Nanobody design against a metalloprotease from Actinacidiphila bryophytorum

The site on this Actinacidiphila bryophytorum metalloprotease posed a problem of mixed chemistry. Its loops, strands and helical surface presented leucines and tyrosines among arginines and aspartates, so a binder had to cover greasy side chains without stranding their charged neighbours. All structures and binding outcomes described here came from computation, and none was measured.

Target sequence: MRIEVTRSGGLAGLTRHAVLDTADHPDAGHLHALAEAALAPSGANRPPYPDGYSYTITTGTATVHCADGDLTPPQRDLIARVLAEGA

Starting nanobody (VHH): QVQLQESGGGLVQPGGSLRLSCIASGRTSGLTEMGWFRQVPGKERTFVSGIDLSTGDTYYVNSVKGRFTISRDRAKNTVYLQMNSLKPEDTAVYYCAAKAFGVTGFYWGQGTQVTVSS

Computed backbone of the complex, before any changes:
Amino acid sequence: MRIEVTRSGGLAGLTRHAVLDTADHPDAGHLHALAEAALAPSGANRPPYPDGYSYTITTGTATVHCADGDLTPPQRDLIARVLAEGA
Amino acid sequence: QVQLQESGGGLVQPGGSLRLSCIASGRTSGLTEMGWFRQVPGKERTFVSGIDLSTGDTYYVNSVKGRFTISRDRAKNTVYLQMNSLKPEDTAVYYCAAKAFGVTGFYWGQGTQVTVSS
Repeated sequence: MRIEVTRSGGLAGLTRHAVLDTADHPDAGHLHALAEAALAPSGANRPPYPDGYSYTITTGTATVHCADGDLTPPQRDLIARVLAEGA
Repeated sequence: QVQLQESGGGLVQPGGSLRLSCIASGRTSGLTEMGWFRQVPGKERTFVSGIDLSTGDTYYVNSVKGRFTISRDRAKNTVYLQMNSLKPEDTAVYYCAAKAFGVTGFYWGQGTQVTVSS
């Protein structure tokens, strides 16, 4: 499974993109469960904060949008993992 | 919480140089970016330069490219702005800013005045 994260905003208003491939990953089972929880439906229709990051999380055909201040715990954990480990 | 403290501002002639410093203290492990904004009275703060703390990538507003250089000392949690070839339009209060993952808003320093005048 490929887990893609974009992060936009911050001080310079820039976009960073990362992809984590779970194929042969030693933590693949936990990453898949985290991705399922992070993509679960939420009522996040609130516009991004001006000074916060905005994110997209994409796996296969599923995409969610989220932002600083409104991240669910699985969204926060998955974003941190993908941005730290992904390419 | 993160505390930011700037230093290095002052009065300088056009064409001169200054080096600003910003030391970060407190809970700095979650910081993703640090940088500099500036503010002229009656206007909003505007971005000057930034550095991504994970990648080391640096960013500049077009009006300062080639004249300003941002750098960091990771061991000291300090970011520097080397300002060369200063012009009167660079006159402003310069603020250190920092951004943390998952937190709304920026952390701000108190500001340091830079004045470029004959």

Numbering ran sequentially along each chain, not by an antibody scheme. In the starting model, the nanobody surrounded target L11 with framework residues F37 and F47, E33 of CDR1, and A97, K99 and F106 of CDR3. Binder D52 and K99 formed salt bridges with target R7 and D68, respectively, while binder F101 lay against the helix. Mutations were made only in the binder, each mutant being built on and compared with the current lead, initially this design.

1. F101Y with G105F left predicted affinity about the same, and the starting design remained the current lead. The phenylalanine had covered a patch formed by target Y55, L71, R76, I79 and A80, whereas the more polar tyrosine kept only R76 and A80. The new ring at binder position 105 merely grazed target D51. The contacts did not explain why the smaller footprint carried no apparent cost.

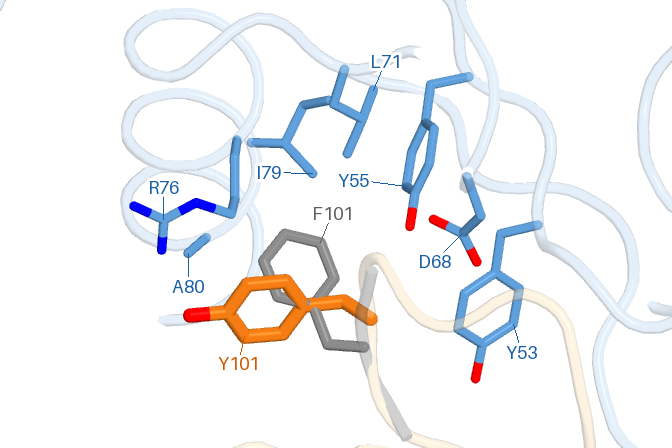
F101Y near target Y55, L71, R76, I79 and A80, with the old side chain in gray, the new one in orange and target residues in blue. Throughout, dashed lines are the polar contacts of just the one model drawn; some don't hold up in repeat predictions, and the text doesn't count them.

2. The E33D, A97S mutant was predicted to bind far worse. Binder E33 had hydrogen bonded to target Y53 and the backbone of target L11, and A97 had rested against that leucine. The mutant could not be placed reliably. A shorter acid and a hydroxyl beside the leucine were both plausible liabilities, but their effects could not be separated.

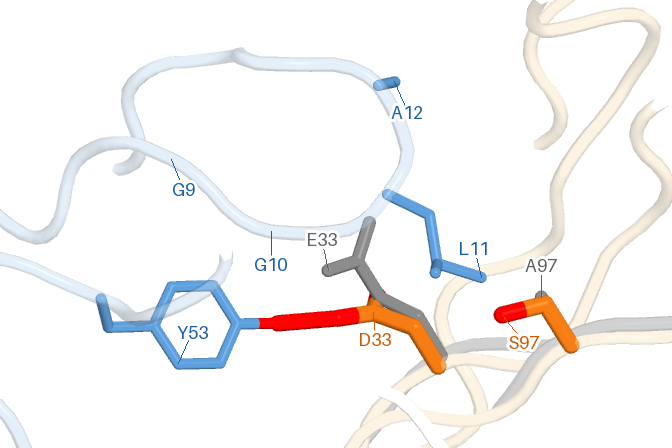
E33D and A97S beside target G10, L11, A12 and Y53.

3. With E33D and A98D, predicted affinity fell steeply. Binder D33 still hydrogen bonded to target Y53 and gained a salt bridge to R7, but lost the bond to the L11 backbone. Binder D98 found no stable partner where alanine had skimmed that leucine. Elsewhere, binder L31 engaged target R7, A80 and L83, while binder T32 lost its hydrogen bond, Y59 left target A12 and K99 left target L11. This suggested a rearranged interface with a poorer grip on the leucine loop.

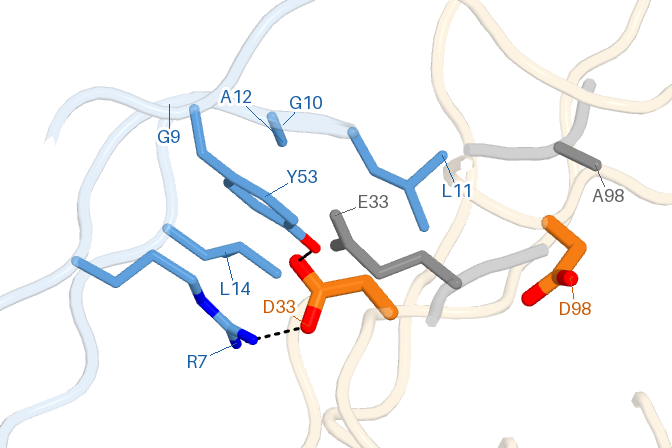
E33D and A98D with target R7, L11, A12 and Y53.

4. M34E together with F106L gave a much lower predicted affinity. Binder L106 retained target L11 and D51 but no longer covered G10 as the ring had. Binder position 34 hardly met the target before or after. Because that side chain usually points into a nanobody's core, a charge there may have disturbed the fold.

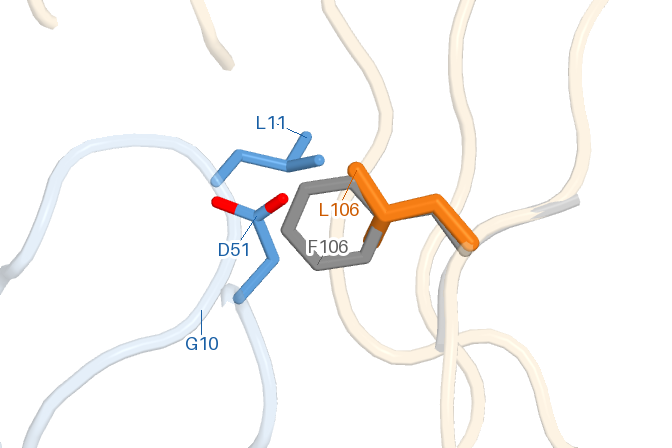
F106L beside target G10, L11 and D51.

5. G102F alone lowered predicted affinity. The glycine's backbone hydrogen bond to target D68 disappeared, and the new ring occupied the patch of target Y55, L71, R76, I79 and A80. Binder F101 gave up the first three of those residues, while binder T104 gained a backbone bond to target G52. The adjacent phenylalanines appeared to compete for one surface.

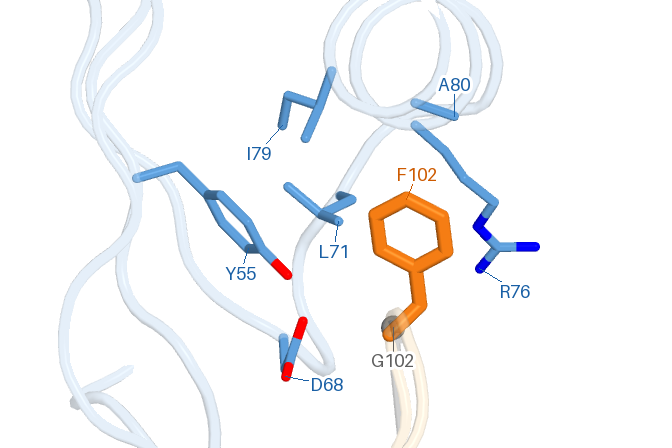
G102F with target Y55, D68, L71, R76, I79 and A80.

6. Combining D52R with V103S made predicted affinity drop sharply, and no dependable model of the complex emerged. Binder D52 had paired with target R7, whereas V103 had only brushed target D68. Charge reversal was the likelier cause, since it would replace an attraction with repulsion between arginines, but it was not tested alone.

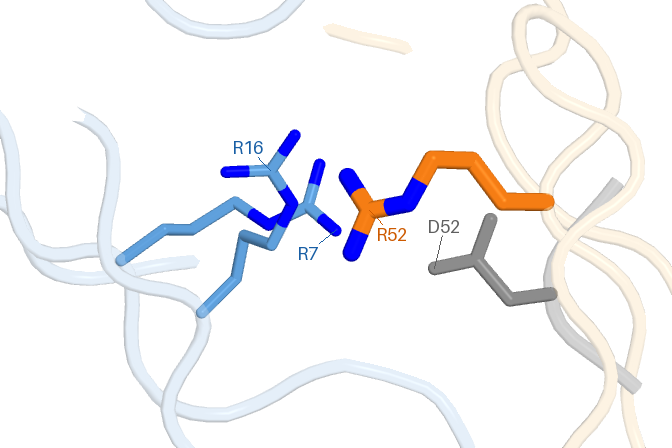
D52R near target R7 and R16.

7. The mutant carrying D52P and S54T was predicted to bind much worse, with its position on the target unresolved. The original CDR2 residues had supplied the salt bridge to target R7 and a hydrogen bond to target R16. Threonine preserved a hydroxyl, but proline removed the charge and constrained the backbone, making it the stronger suspect.

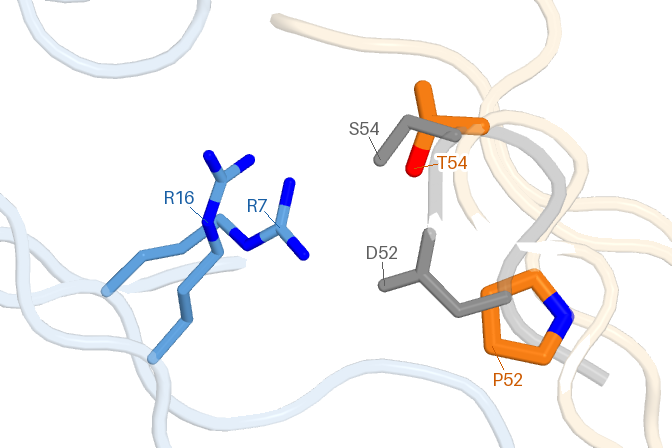
D52P and S54T with target R7 and R16.

8. Predicted affinity was far lower for E33D with A100S. Binder A100 had made only glancing contact with target Y53 and D68, and the mutant gave no trustworthy structure to inspect. E33D had now fared badly with three different partners. Although never isolated, it was the common factor, suggesting that glutamate's extra methylene was needed to reach the backbone of target L11.

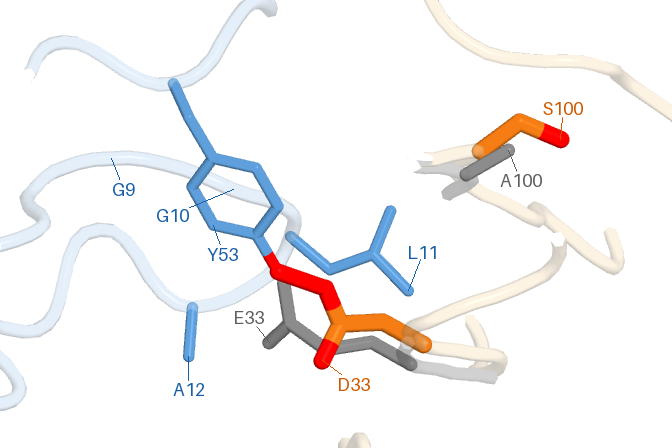
E33D and A100S near target G10, L11, A12 and Y53.

9. With F101L and T104I, predicted affinity rose, and this mutant became the current lead. Binder L101 kept only target R76 and A80 from the phenylalanine's patch. Binder I104 retained the threonine's contacts with target Y49 and D68 and added G69. A larger nonpolar side chain against that tyrosine could have helped, as could a better-seated CDR3, but neither mutation could be credited separately.

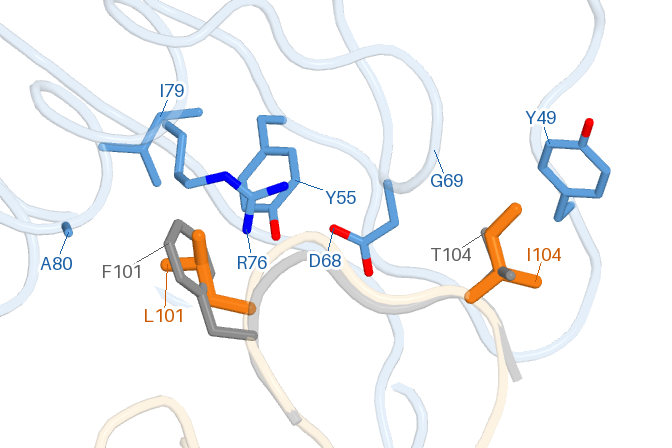
F101L and T104I with target Y49, D68, G69, R76 and A80.

10. G35Y plus G102N caused a large fall in predicted affinity and left the binding geometry uncertain. In the current lead, binder G35 sat at the fringe of target L11, and the backbone of binder G102 hydrogen bonded to target D68 and G69. Tyrosine may have crowded the space for the leucine, while asparagine may have altered the CDR3 turn.

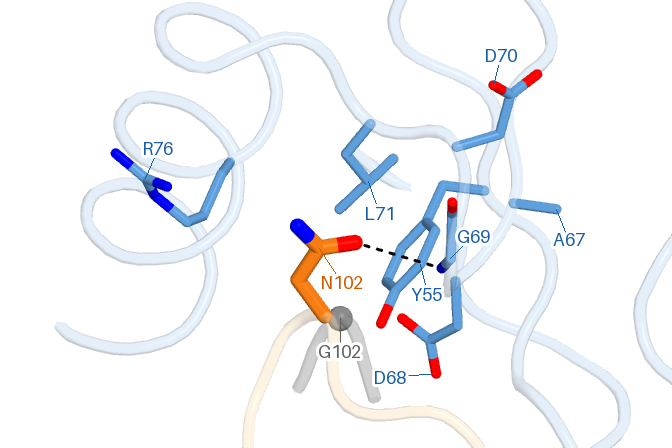
G102N among target Y55, D68, G69, L71 and R76.

11. On its own, K99V was predicted to bind far worse. The lysine had done two jobs, lying along target L11, G52 and Y53 and forming the salt bridge to D68. No reliable complex was obtained with valine, which presumably lacked both the reach and the charge to link those parts of the site.

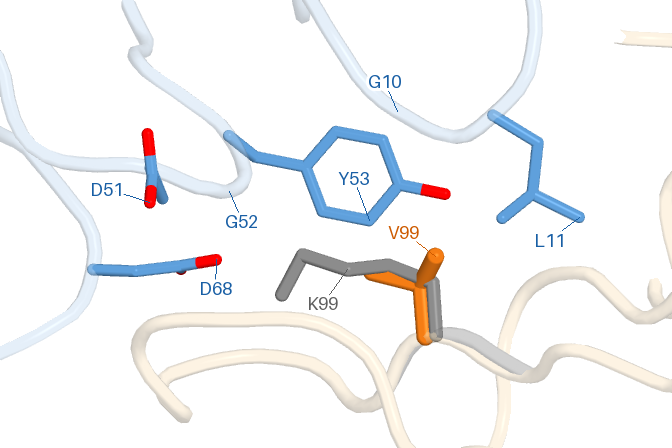
K99V beside target L11, G52, Y53 and D68.

12. Predicted affinity fell a long way with K99G and G102V, and the model could not settle on a placement. Glycine removed the lysine side chain altogether, which the preceding mutant suggested was damaging enough. A branched valine might also have strained the backbone that bonded to target D68 and G69.

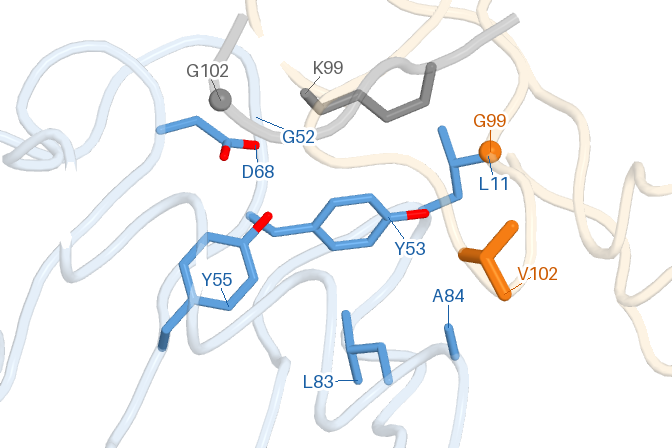
K99G and G102V with target L11, G52, Y53, Y55 and D68.

13. F106L by itself gave a lower predicted affinity. As in mutant 4, leucine kept target L11 and D51 but lost G10, so a flat ring seemed better suited to covering the backbone at that glycine. The penalty was smaller than in mutant 4, hinting that M34E had added its own cost, although the backgrounds differed.

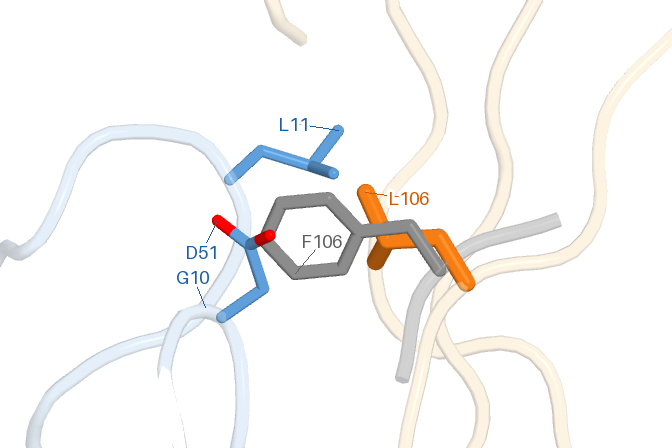
F106L with target G10, L11 and D51.

14. The T55Q, A100V mutant was predicted to bind worse. Threonine and glutamine both leaned against target R16. Binder position 100 stayed peripheral, losing a faint contact with target Y53 and keeping one with D68. These small differences offered no clear explanation.

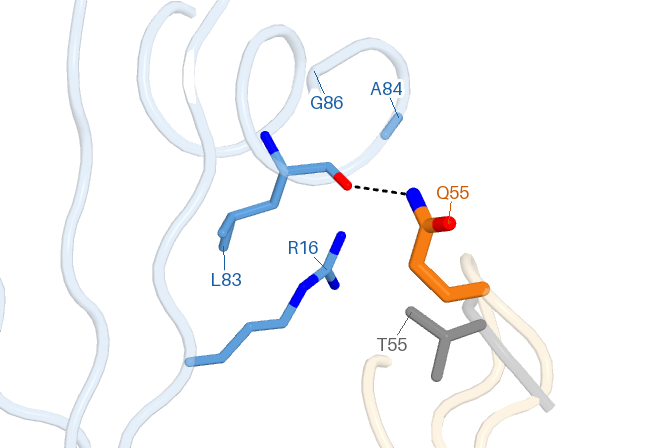
T55Q with target R16, L83, A84 and G86.

15. G102F, now made alongside L101 and I104, left predicted affinity essentially unchanged and was not kept. The ring again covered target Y55, L71, R76, I79 and A80, at the expense of the backbone bonds to D68 and G69. Binder L101 picked up target Y53 and Y55, while binder E33 lost its packing against Y53. Compared with mutant 5, leucine at 101 seemed to accommodate the neighbouring ring more readily, though position 104 also differed.

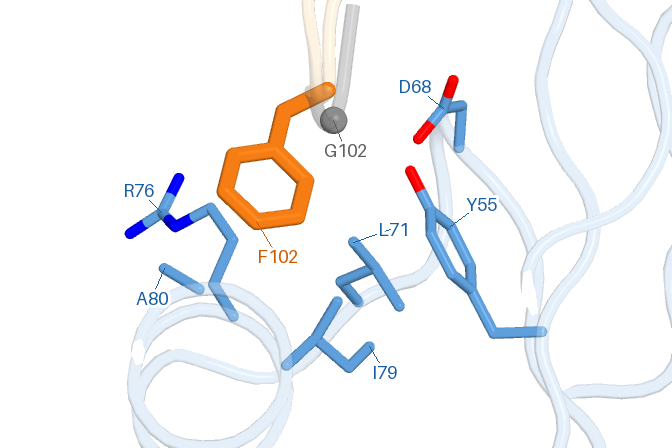
G102F near target Y55, D68, L71, R76, I79 and A80.

16. Pairing T32A with G102F raised predicted affinity, and both mutations entered the current lead. Binder A32 stayed against target Y53 without the threonine's hydrogen bond. Binder F102 covered the same patch as before, now with backbone hydrogen bonds to target Y55 and D68, and binder L101 exchanged target A80 for Y53. Only T32A distinguished this from mutant 15, so alanine helped in the presence of F102, perhaps by giving the residues around target Y53 room to settle.

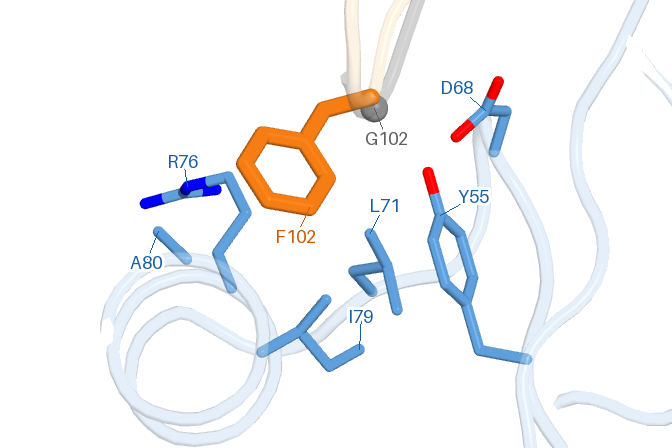
G102F beside target Y55, D68, L71, R76, I79 and A80.

17. The G105H mutant was predicted to bind better and became the current lead. Glycine had formed a main-chain hydrogen bond with target D51, which histidine only grazed. Binder F102 also lost its bond to target Y55, and binder I104 lost contact with target G69. The contacts therefore did not account for the gain, and an effect on CDR3 conformation remained a guess.

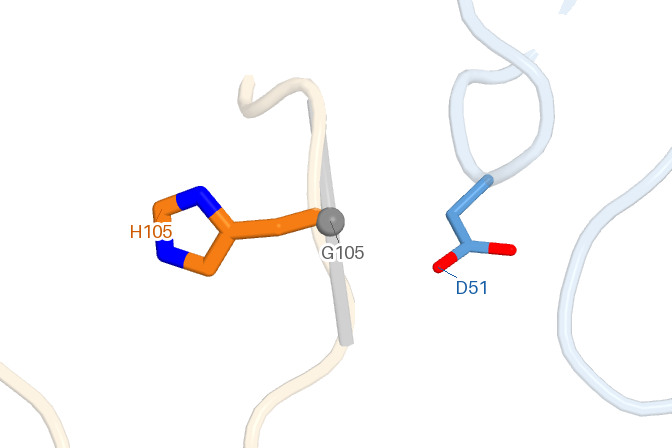
G105H near target D51.

18. A32Q with F102L lowered predicted affinity. Binder Q32 stayed against target Y53 and added a hydrogen bond to R7. Binder L102 kept the backbone bond to target D68 but, of the ring's patch, reached only R76, although binder L101 regained target A80. Lost nonpolar coverage probably outweighed the new bond, but greater bulk at position 32 could also have contributed.

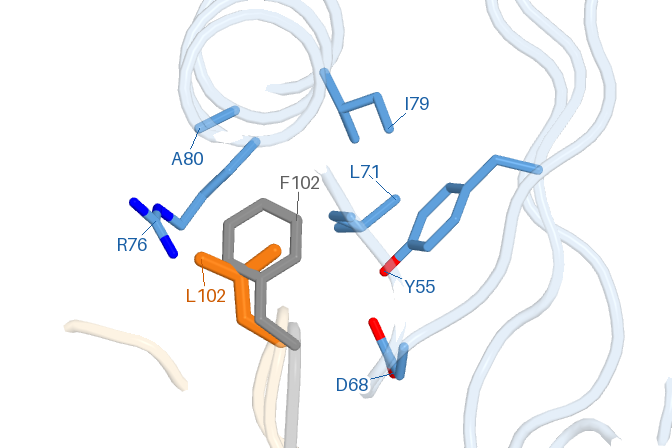
F102L with target Y55, D68, L71, R76, I79 and A80.

The best design overall was mutant 17, which carried T32A, F101L, G102F, T104I and G105H. Its predicted affinity was far higher than that of the starting nanobody, and its interface was modelled with confidence.

Final sequence: QVQLQESGGGLVQPGGSLRLSCIASGRTSGLAEMGWFRQVPGKERTFVSGIDLSTGDTYYVNSVKGRFTISRDRAKNTVYLQMNSLKPEDTAVYYCAAKALFVIHFYWGQGTQVTVSS

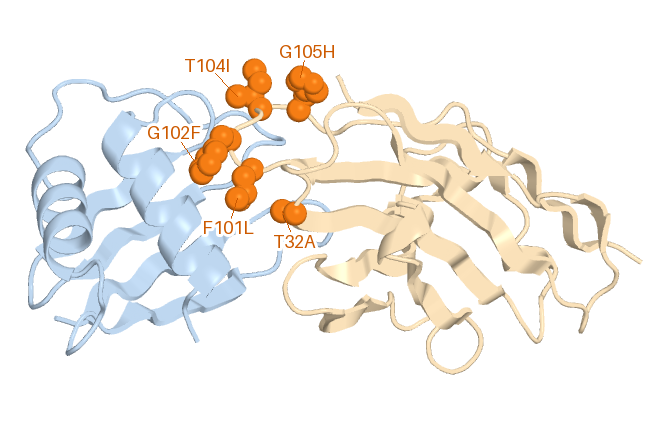
The whole final complex, with the target in pale blue, the binder in pale orange and side chains that differ from the start as orange spheres.

Taken together, the predictions favored a binder that enclosed target L11 and complemented the charges nearby. That meant a long acid at binder position 33 for the leucine's backbone and target Y53, lysine at 99 for target D68, and phenylalanine at 106 over target G10. Binder F37, F47 and A97 completed the enclosure, while D52 and S54 met target R7 and R16, although none of these five was tested singly.

The predictions also favored one phenylalanine on the patch of target Y55, L71, R76, I79 and A80. The best arrangement put it at binder position 102, with leucine at 101, isoleucine at 104 and a small alanine at 32. Histidine at 105 helped for reasons that stayed unclear. The changes to avoid were replacing binder K99 with a short neutral residue, shrinking F106 and placing phenylalanines at both 101 and 102. On the weaker evidence of paired mutations, the predictions also disfavored shortening E33, removing the acid at 52, trimming F102 to leucine, and introducing charge at 34 or bulk at 35.